The target was a bacterial DUF433 domain-containing protein, with the sequence: MKDSVINMDPEIMGGTPVFRGTRVPIQTFIEHLRRNGGIDDFFDNFPGVSREQVIELIEELEGVKEGLLVTA

The starting antibody Fv, numbered sequentially along each chain, was: VH: QITLKESGPTLVKPTQTLTLTCSFSGFSLSDPYNQVGWIRQPPGKALEWLALIGSGGSKYHTTSLKTRLTISKDTSKNQVVLTMTNMDPVDTATYYCARGKQLDDAPETMMDIWGQGTTVTVSS VL: ELVLTQPPSVSAAPGQKVTISCSGSSSNFREFFISWYQQLPGTAPKLLIYDNNKRPSGIPDRFSGSKSGTSATLGITGLQTGDEADYYCGTFDHLRMEIVFGGGTELTVL

Predicted starting complex, target first:
Amino acid sequence: MKDSVINMDPEIMGGTPVFRGTRVPIQTFIEHLRRNGGIDDFFDNFPGVSREQVIELIEELEGVKEGLLVTA
Amino acid sequence: QITLKESGPTLVKPTQTLTLTCSFSGFSLSDPYNQVGWIRQPPGKALEWLALIGSGGSKYHTTSLKTRLTISKDTSKNQVVLTMTNMDPVDTATYYCARGKQLDDAPETMMDIWGQGTTVTVSS
Amino acid sequence: ELVLTQPPSVSAAPGQKVTISCSGSSSNFREFFISWYQQLPGTAPKLLIYDNNKRPSGIPDRFSGSKSGTSATLGITGLQTGDEADYYCGTFDHLRMEIVFGGGTELTVL
Repeated sequence: MKDSVINMDPEIMGGTPVFRGTRVPIQTFIEHLRRNGGIDDFFDNFPGVSREQVIELIEELEGVKEGLLVTA
Repeated sequence: QITLKESGPTLVKPTQTLTLTCSFSGFSLSDPYNQVGWIRQPPGKALEWLALIGSGGSKYHTTSLKTRLTISKDTSKNQVVLTMTNMDPVDTATYYCARGKQLDDAPETMMDIWGQGTTVTVSS
Repeated sequence: ELVLTQPPSVSAAPGQKVTISCSGSSSNFREFFISWYQQLPGTAPKLLIYDNNKRPSGIPDRFSGSKSGTSATLGITGLQTGDEADYYCGTFDHLRMEIVFGGGTELTVL
């Protein structure tokens, strides 16, 4: 089982959830969903985060959603 | 040798629009790790960030002046332009452009190379 | 909104050490990376420290940075009269996509 794209390490920003291999918070990506320019602006400003990592994040969230739908 | 130089009018009347150009060399906005920002400093006062533009054209402006500021770039000419509308005497300041260098593993832009600044006086 | 607070002035004798503090108003301060800038009289600011404690090439190791809790510190050892300047802390507030500077600290070497 590969590690989640979400990393929470107490030594990195006090355990703030980040994209694995970076110190870029997941929350920063989420905030960009609400901004003009959206995801394209995120990649422009955080080039250390790959499109593949964002896709992995979305896939993990889809798994959570599917779990909620099955139990509801 | 990274350099940036601000150009534009040094005297502007109240209500007029200020247009400043940042001409730079030694780096390009085709590199995704480069940004250009504008910062001003009123006489005897602190630095105040105004705007930032990224290599892909993302634009950010200080909230208090957002409706008065426009930032744009011409990557092929190595230029960034700041426009500020409805100038007022309180906007009298030295205006700097600076290169913002992004870290590859962190949400940090460091303003590592600055222009010499251009002093703009707003007076009737 | 993040506000960075610095003392208005500090002073120390040549050869001594001085520290300049930078405290943040936000509960998210530990998520931000602090830079320090030196502005000599009549000149543009110059980057001294980034990523809380890293020096760009050409900055001597008598300049140091640290960060903990809601505060960051610039340390200067072996003070020289040429260190008389204004010093600013700054950060990129990556949640609001804003660059924020502190109010600046005037260092006098007496």

All structures and changes in binding described here were predicted by computation, and none was measured.

The first mutant changed light-chain Arg96 to Ser, at a CDR-L3 position that only grazed target Arg35. Predicted binding was essentially unchanged, and the starting design remained the current lead. Serine kept the same marginal contact, suggesting that the long, positively charged side chain mattered little here.

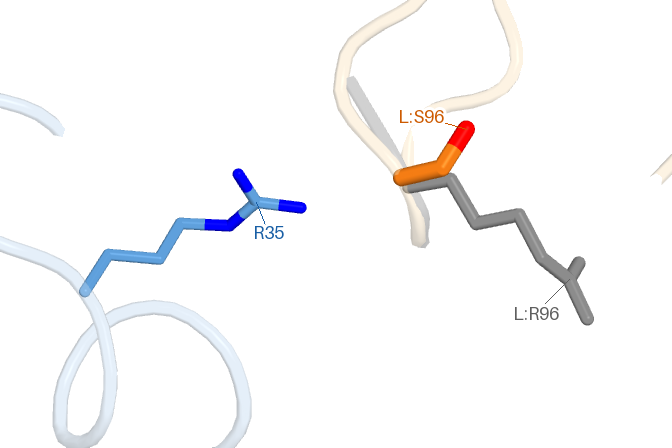
Light-chain Arg96 to Ser beside target Arg35, with the old side chain in gray, the new one in orange and the target in blue. In every panel, a dashed line is a polar contact in that particular model; the discussion ignores those that don't recur across predictions.

Heavy-chain Pro107 to Gly was combined with light-chain Phe33 to Glu. The CDR-H3 proline had rested against target Arg23, Val24, Pro25 and Phe46, and the CDR-L1 phenylalanine against target Met13 and Arg23. This mutant underperformed in silico and was set aside. It could not be placed reliably on the target. Removing the two rings probably cost nonpolar packing, although their separate contributions were not resolved.

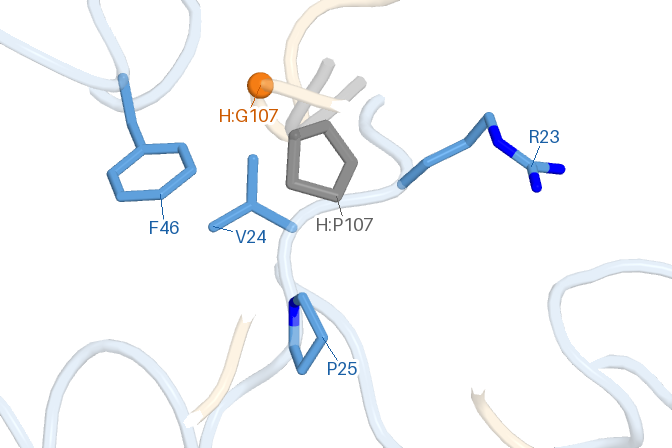
Heavy-chain Pro107 to Gly, with target Arg23, Val24, Pro25 and Phe46.

In CDR-H2, heavy-chain Ser55 to Ala altered a residue that hydrogen-bonded to target Asp44 through both its backbone and its side chain. Predicted affinity stayed about level, and serine was retained. Alanine preserved the backbone bond alone, so the hydroxyl appeared dispensable.

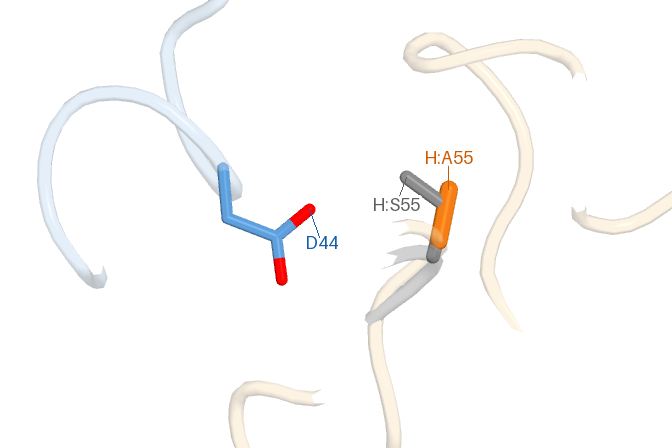
Heavy-chain Ser55 to Ala, with target Asp44.

Further along that loop, heavy-chain Tyr60 to Asn replaced a residue that hydrogen-bonded to target His32 and Asn45 and lay against target Arg35 and Asn45. Predicted affinity increased, and the mutant became the current lead. Asparagine formed hydrogen bonds with target Arg35 and Asn45, while heavy-chain Gln35 lost its bond to that Asn45 and heavy-chain Gln102 its packing against it. A compact amide may have suited this polar patch better than a bulky aromatic ring.

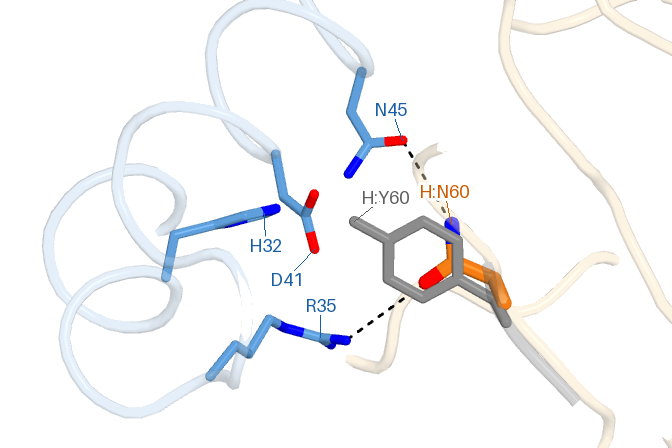
Heavy-chain Tyr60 to Asn among target His32, Arg35, Asp41 and Asn45.

Light-chain Glu31 to Gln removed the charge from a CDR-L1 residue that touched target Met13 and hydrogen-bonded to target Thr16. The mutant performed much like the current lead in silico and was not kept. Glutamine stayed against Met13 without the bond to Thr16, implying that neither that bond nor the charge was essential.

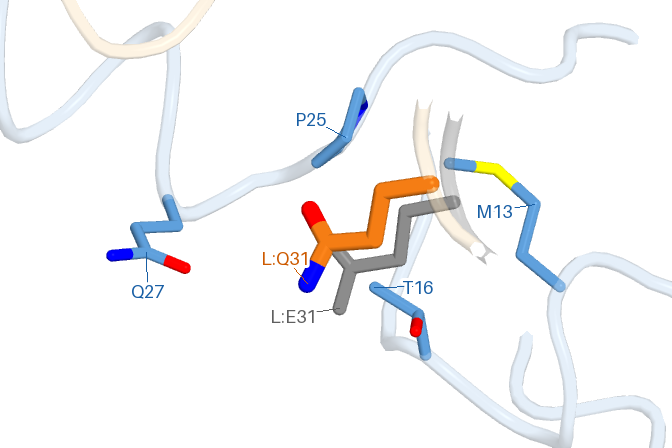
Light-chain Glu31 to Gln, with target Met13, Thr16, Pro25 and Gln27.

The next mutant paired heavy-chain Ser55 to Lys with heavy-chain Asp105 to Gly. The serine backbone had bonded to target Asp44, while the CDR-H3 aspartate held target Arg23 by a salt bridge and a hydrogen bond between backbones. Predicted binding was about the same, and the current lead stood. Lysine scarcely reached Asp44, and glycine kept only the backbone bond. New packing of heavy-chain Pro32 and Pro107 against target Pro47 and Pro25, respectively, may have offset these losses and others at target Asn45.

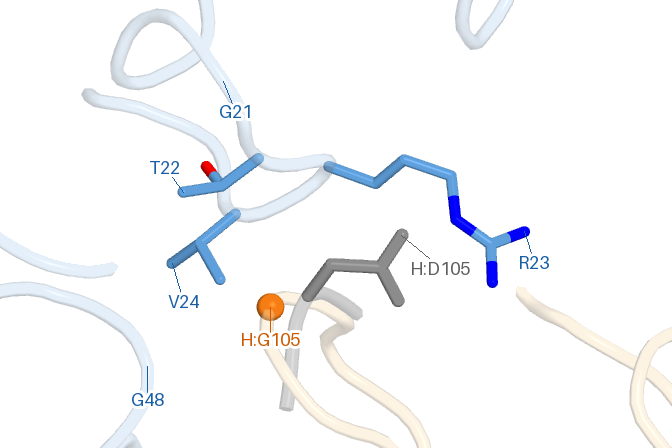
Heavy-chain Asp105 to Gly, with target Gly21, Thr22, Arg23, Val24 and Gly48.

Heavy-chain Pro32 to Tyr and Ser58 to Tyr were introduced together. The CDR-H1 proline had only brushed target Asp44 and Pro47, whereas the CDR-H2 serine sat against target Asp41 and Asp44 and hydrogen-bonded to Asp44 and Asn45. Predicted affinity decreased sharply, and the pair was discarded. No dependable model of the complex emerged. A large ring at the closely fitted position 58 was a plausible cause, but an effect of the other tyrosine could not be excluded.

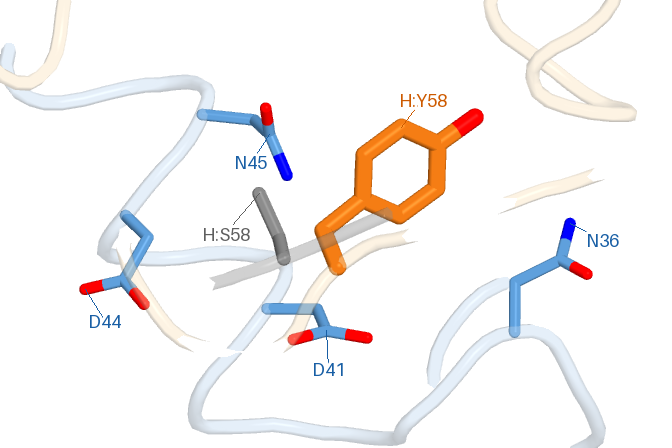
Heavy-chain Ser58 to Tyr, with target Asn36, Asp41, Asp44 and Asn45.

Heavy-chain Ser55 to Ala was then tested alongside light-chain Phe32 to Tyr. The serine had a backbone bond to target Asp44, and the CDR-L1 phenylalanine had no consistent partner on the target. Predicted binding showed no clear shift, so neither mutation was adopted. Alanine made only slight contact with Asp44, tyrosine remained unengaged, and heavy-chain Pro107 gained packing against target Pro25. Both mutated side chains seemed peripheral.

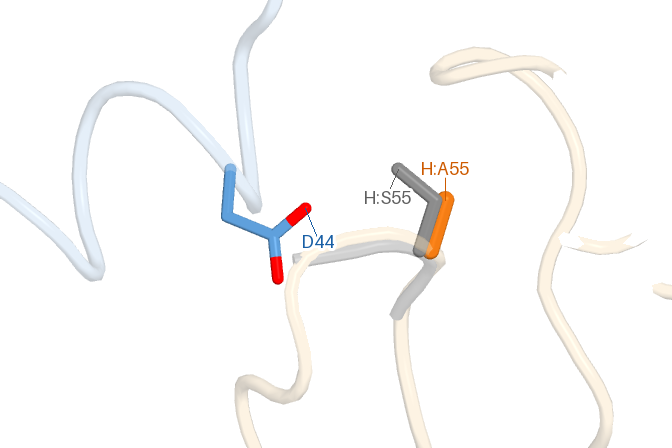
Heavy-chain Ser55 to Ala next to target Asp44.

Heavy-chain Gly54 to Ala added a methyl group at a CDR-H2 position in faint contact with target Asp44. The mutation was predicted to improve binding and joined heavy-chain Asn60 in the current lead. Alanine packed against Asp44, although heavy-chain Ser55 and Ser58 each lost a hydrogen bond to that residue and Asn60 lost its bond to target Asn45. The methyl may have filled a small gap or steadied the loop enough to outweigh those losses.

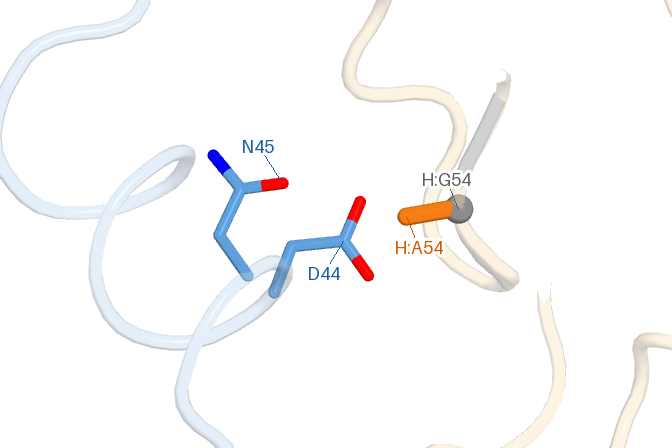
Heavy-chain Gly54 to Ala, with target Asp44 and Asn45.

In CDR-L3, light-chain Met97 to Gln changed a side chain nestled against target His32, Asn45 and Phe46. Predicted binding was greatly reduced, and methionine stayed. The mutant had no trustworthy bound arrangement from which to read contacts. Because the two side chains are similar in length, the likely difficulty was placing a polar amide where a nonpolar thioether had met the target's rings.

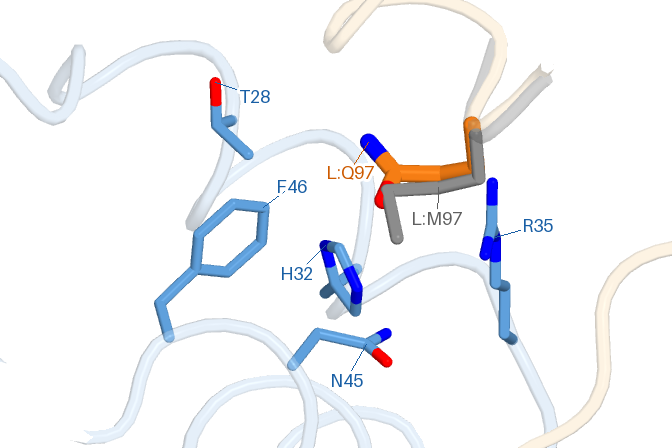
Light-chain Met97 to Gln, with target Thr28, His32, Arg35, Asn45 and Phe46.

Another mutant carried heavy-chain Gly57 to Ala and Leu103 to Gln. The CDR-H2 glycine had bonded through its backbone to target Asp44, and the CDR-H3 leucine had lightly touched target Arg23. The combination was predicted to impair binding and was dropped. Both contacts persisted, but heavy-chain Ala54 lost its packing against Asp44, and heavy-chain Lys59 its backbone bond to target Arg35. This suggested a disturbed CDR-H2 conformation, though neither mutation was tested alone.

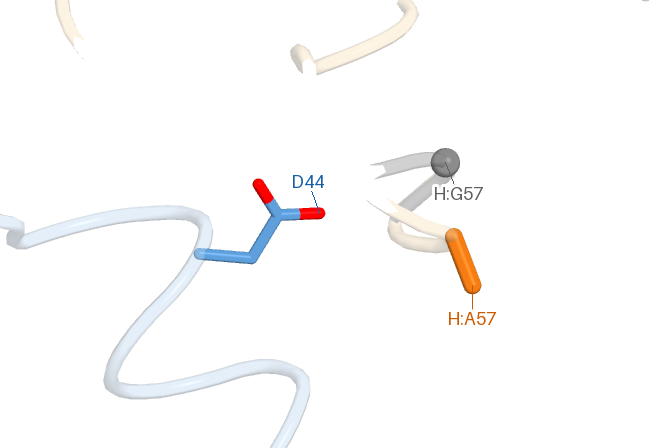
Heavy-chain Gly57 to Ala beside target Asp44.

Heavy-chain Pro32 to Asn revisited the CDR-H1 position on the fringe of target Asp44 and Pro47. Predicted affinity hardly moved, leaving the current lead in place. Asparagine was just as marginal, while heavy-chain Ser55 and Ser58 gained hydrogen bonds to Asp44 and Ser58 lost its bond to target Asn45. Proline itself was apparently not required.

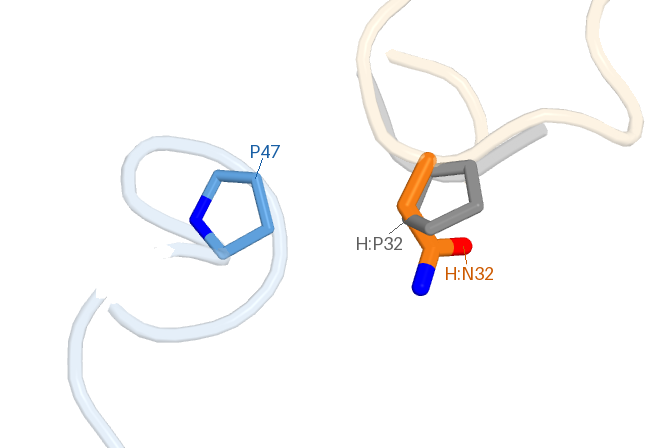
Heavy-chain Pro32 to Asn near target Pro47.

Light-chain Glu31 to Gln was repeated in the current lead, where the glutamate still contacted target Met13 and bonded to target Thr16. Predicted binding was again comparable, and glutamate was retained. Glutamine lay against both target residues, exchanging a hydrogen bond for packing at little apparent cost.

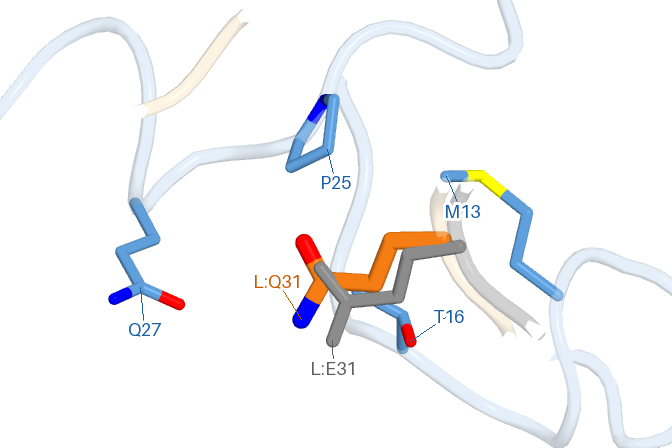
Light-chain Glu31 to Gln among target Met13, Thr16, Pro25 and Gln27.

Within CDR-H1, heavy-chain Tyr33 to Trp was combined with heavy-chain Gln35 to Arg. The tyrosine had rested on target Pro47, and the glutamine had only skimmed target Asp44 and Asn45. This mutant outperformed the current lead in silico and replaced it. Tryptophan covered target Pro47 and Gly48, and arginine hydrogen-bonded to the backbone of Asp44 and Asn45. Among other shifts, heavy-chain Ser58 and Asn60 regained bonds to Asp44 and Asn45, respectively, and the salt bridge to target Arg23 passed from heavy-chain Asp105 to Glu108. A broader ring and a longer donor able to reach backbone carbonyls could both have helped, but the credit could not be divided.

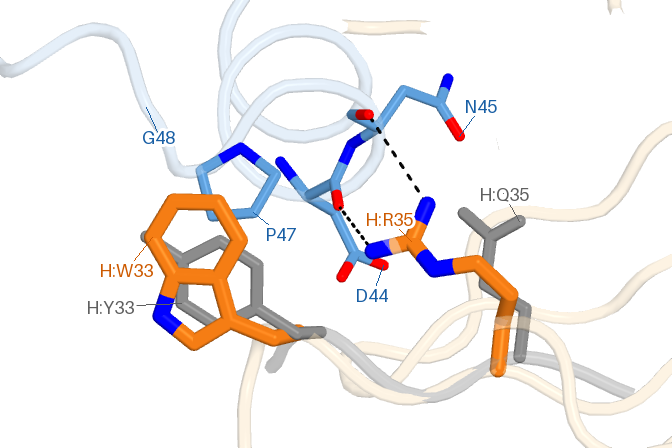
Heavy-chain Tyr33 to Trp and Gln35 to Arg, with target Asp44, Asn45, Pro47 and Gly48.

Heavy-chain Asp104 to Tyr altered a CDR-H3 residue just within reach of target Gly48. There was no appreciable change in predicted affinity, and the mutation was not carried forward. Tyrosine engaged Gly48 no more closely, consistent with a position at the edge of the interface. Elsewhere, gains at target Arg23 and Pro25 accompanied losses at target Asp44 and Asn45.

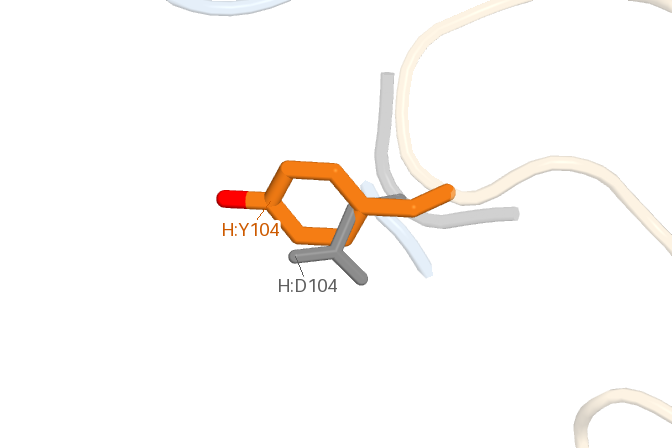
Heavy-chain Asp104 to Tyr, with no target residue near enough to be drawn.

Heavy-chain Ala54 to Val and Ser58 to Glu changed two CDR-H2 residues at once. The alanine had abutted target Asp44, and the serine had both packed against and hydrogen-bonded to target Asp41 and Asp44. Predicted binding was reduced, and the current lead was kept. Valine still met Asp44, while glutamate formed a salt bridge with target Arg35 but pressed against the like-charged Asp41. Heavy-chain Arg35, Gly56 and Gly57 all lost hydrogen bonds to Asp44. Charge repulsion, added bulk or both may have displaced the loop, outweighing new CDR-H3 contacts.

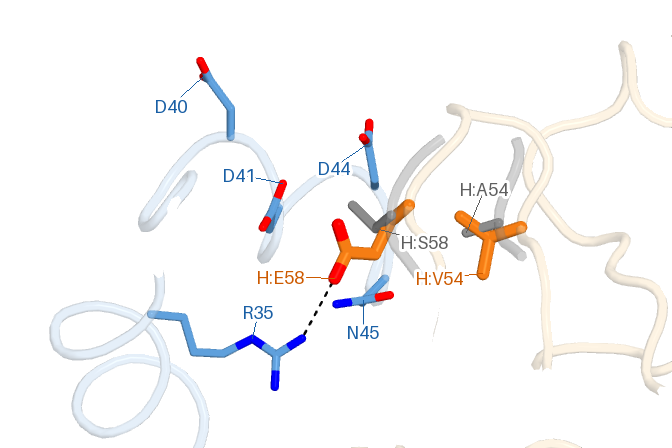
Heavy-chain Ser58 to Glu and Ala54 to Val, with target Arg35, Asp40, Asp41, Asp44 and Asn45.

Light-chain Glu31 to Gln was also examined in this background, where the glutamate touched target Met13, bonded to the backbone of target Gly14 and used its own backbone to bond to target Arg23. Predicted binding was effectively unchanged, and the mutation was left out. Glutamine kept only the Met13 contact, and the salt bridge to Arg23 returned from heavy-chain Glu108 to Asp105. The charge at light-chain position 31 thus seemed unnecessary in every background tested.

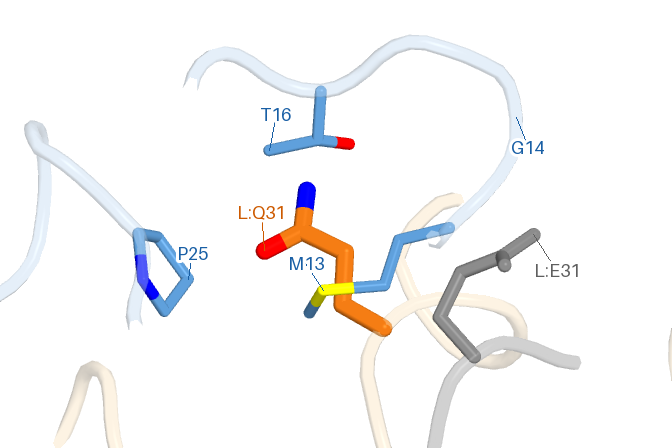
Light-chain Glu31 to Gln, with target Met13, Gly14, Thr16 and Pro25.

The best design of the series carried heavy-chain Tyr33 to Trp, Gln35 to Arg, Gly54 to Ala and Tyr60 to Asn. It far outperformed the starting design in silico, and its interface was modelled with moderate confidence. Its sequence was: VH: QITLKESGPTLVKPTQTLTLTCSFSGFSLSDPWNRVGWIRQPPGKALEWLALIASGGSKNHTTSLKTRLTISKDTSKNQVVLTMTNMDPVDTATYYCARGKQLDDAPETMMDIWGQGTTVTVSS VL: ELVLTQPPSVSAAPGQKVTISCSGSSSNFREFFISWYQQLPGTAPKLLIYDNNKRPSGIPDRFSGSKSGTSATLGITGLQTGDEADYYCGTFDHLRMEIVFGGGTELTVL

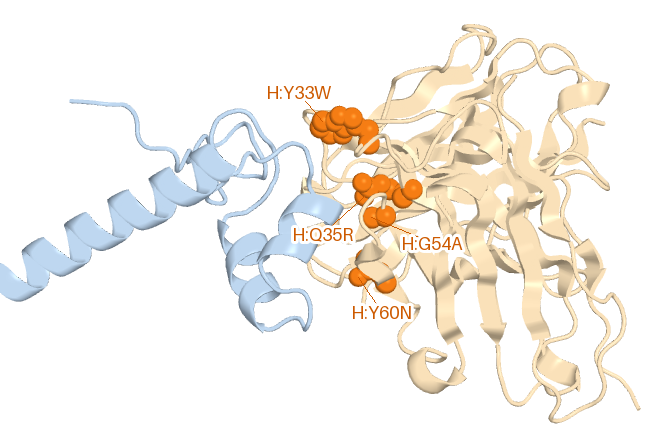
The whole final complex, with the target in pale blue, the binder in pale orange and the side chains that differ from the start as orange spheres.

Overall, the predictions favored a binder that fitted closely around the target segment from Asp41 to Gly48. In the heavy chain, this meant small residues around target Asp44 (Ala54, Gly56, Gly57 and Ser58) and a compact amide at position 60 for target Arg35 and Asn45. Heavy-chain Trp33 and Arg35 were favored as a pair, supplying a broad ring over target Pro47 and Gly48 and a long hydrogen-bond donor for the target backbone. Nonpolar packing around target Phe46 also appeared important, most clearly from light-chain Met97, while heavy-chain Pro107 and light-chain Phe33, both against target Arg23, were supported only jointly.

The predictions disfavored a polar amide at light-chain position 97, the combined loss of those proline and phenylalanine rings, and mutants that enlarged heavy-chain position 57 or 58, although such enlargements always came with a second mutation. They were largely indifferent to the mutations tried at heavy-chain positions 55, 104 and 105 and light-chain positions 31, 32 and 96.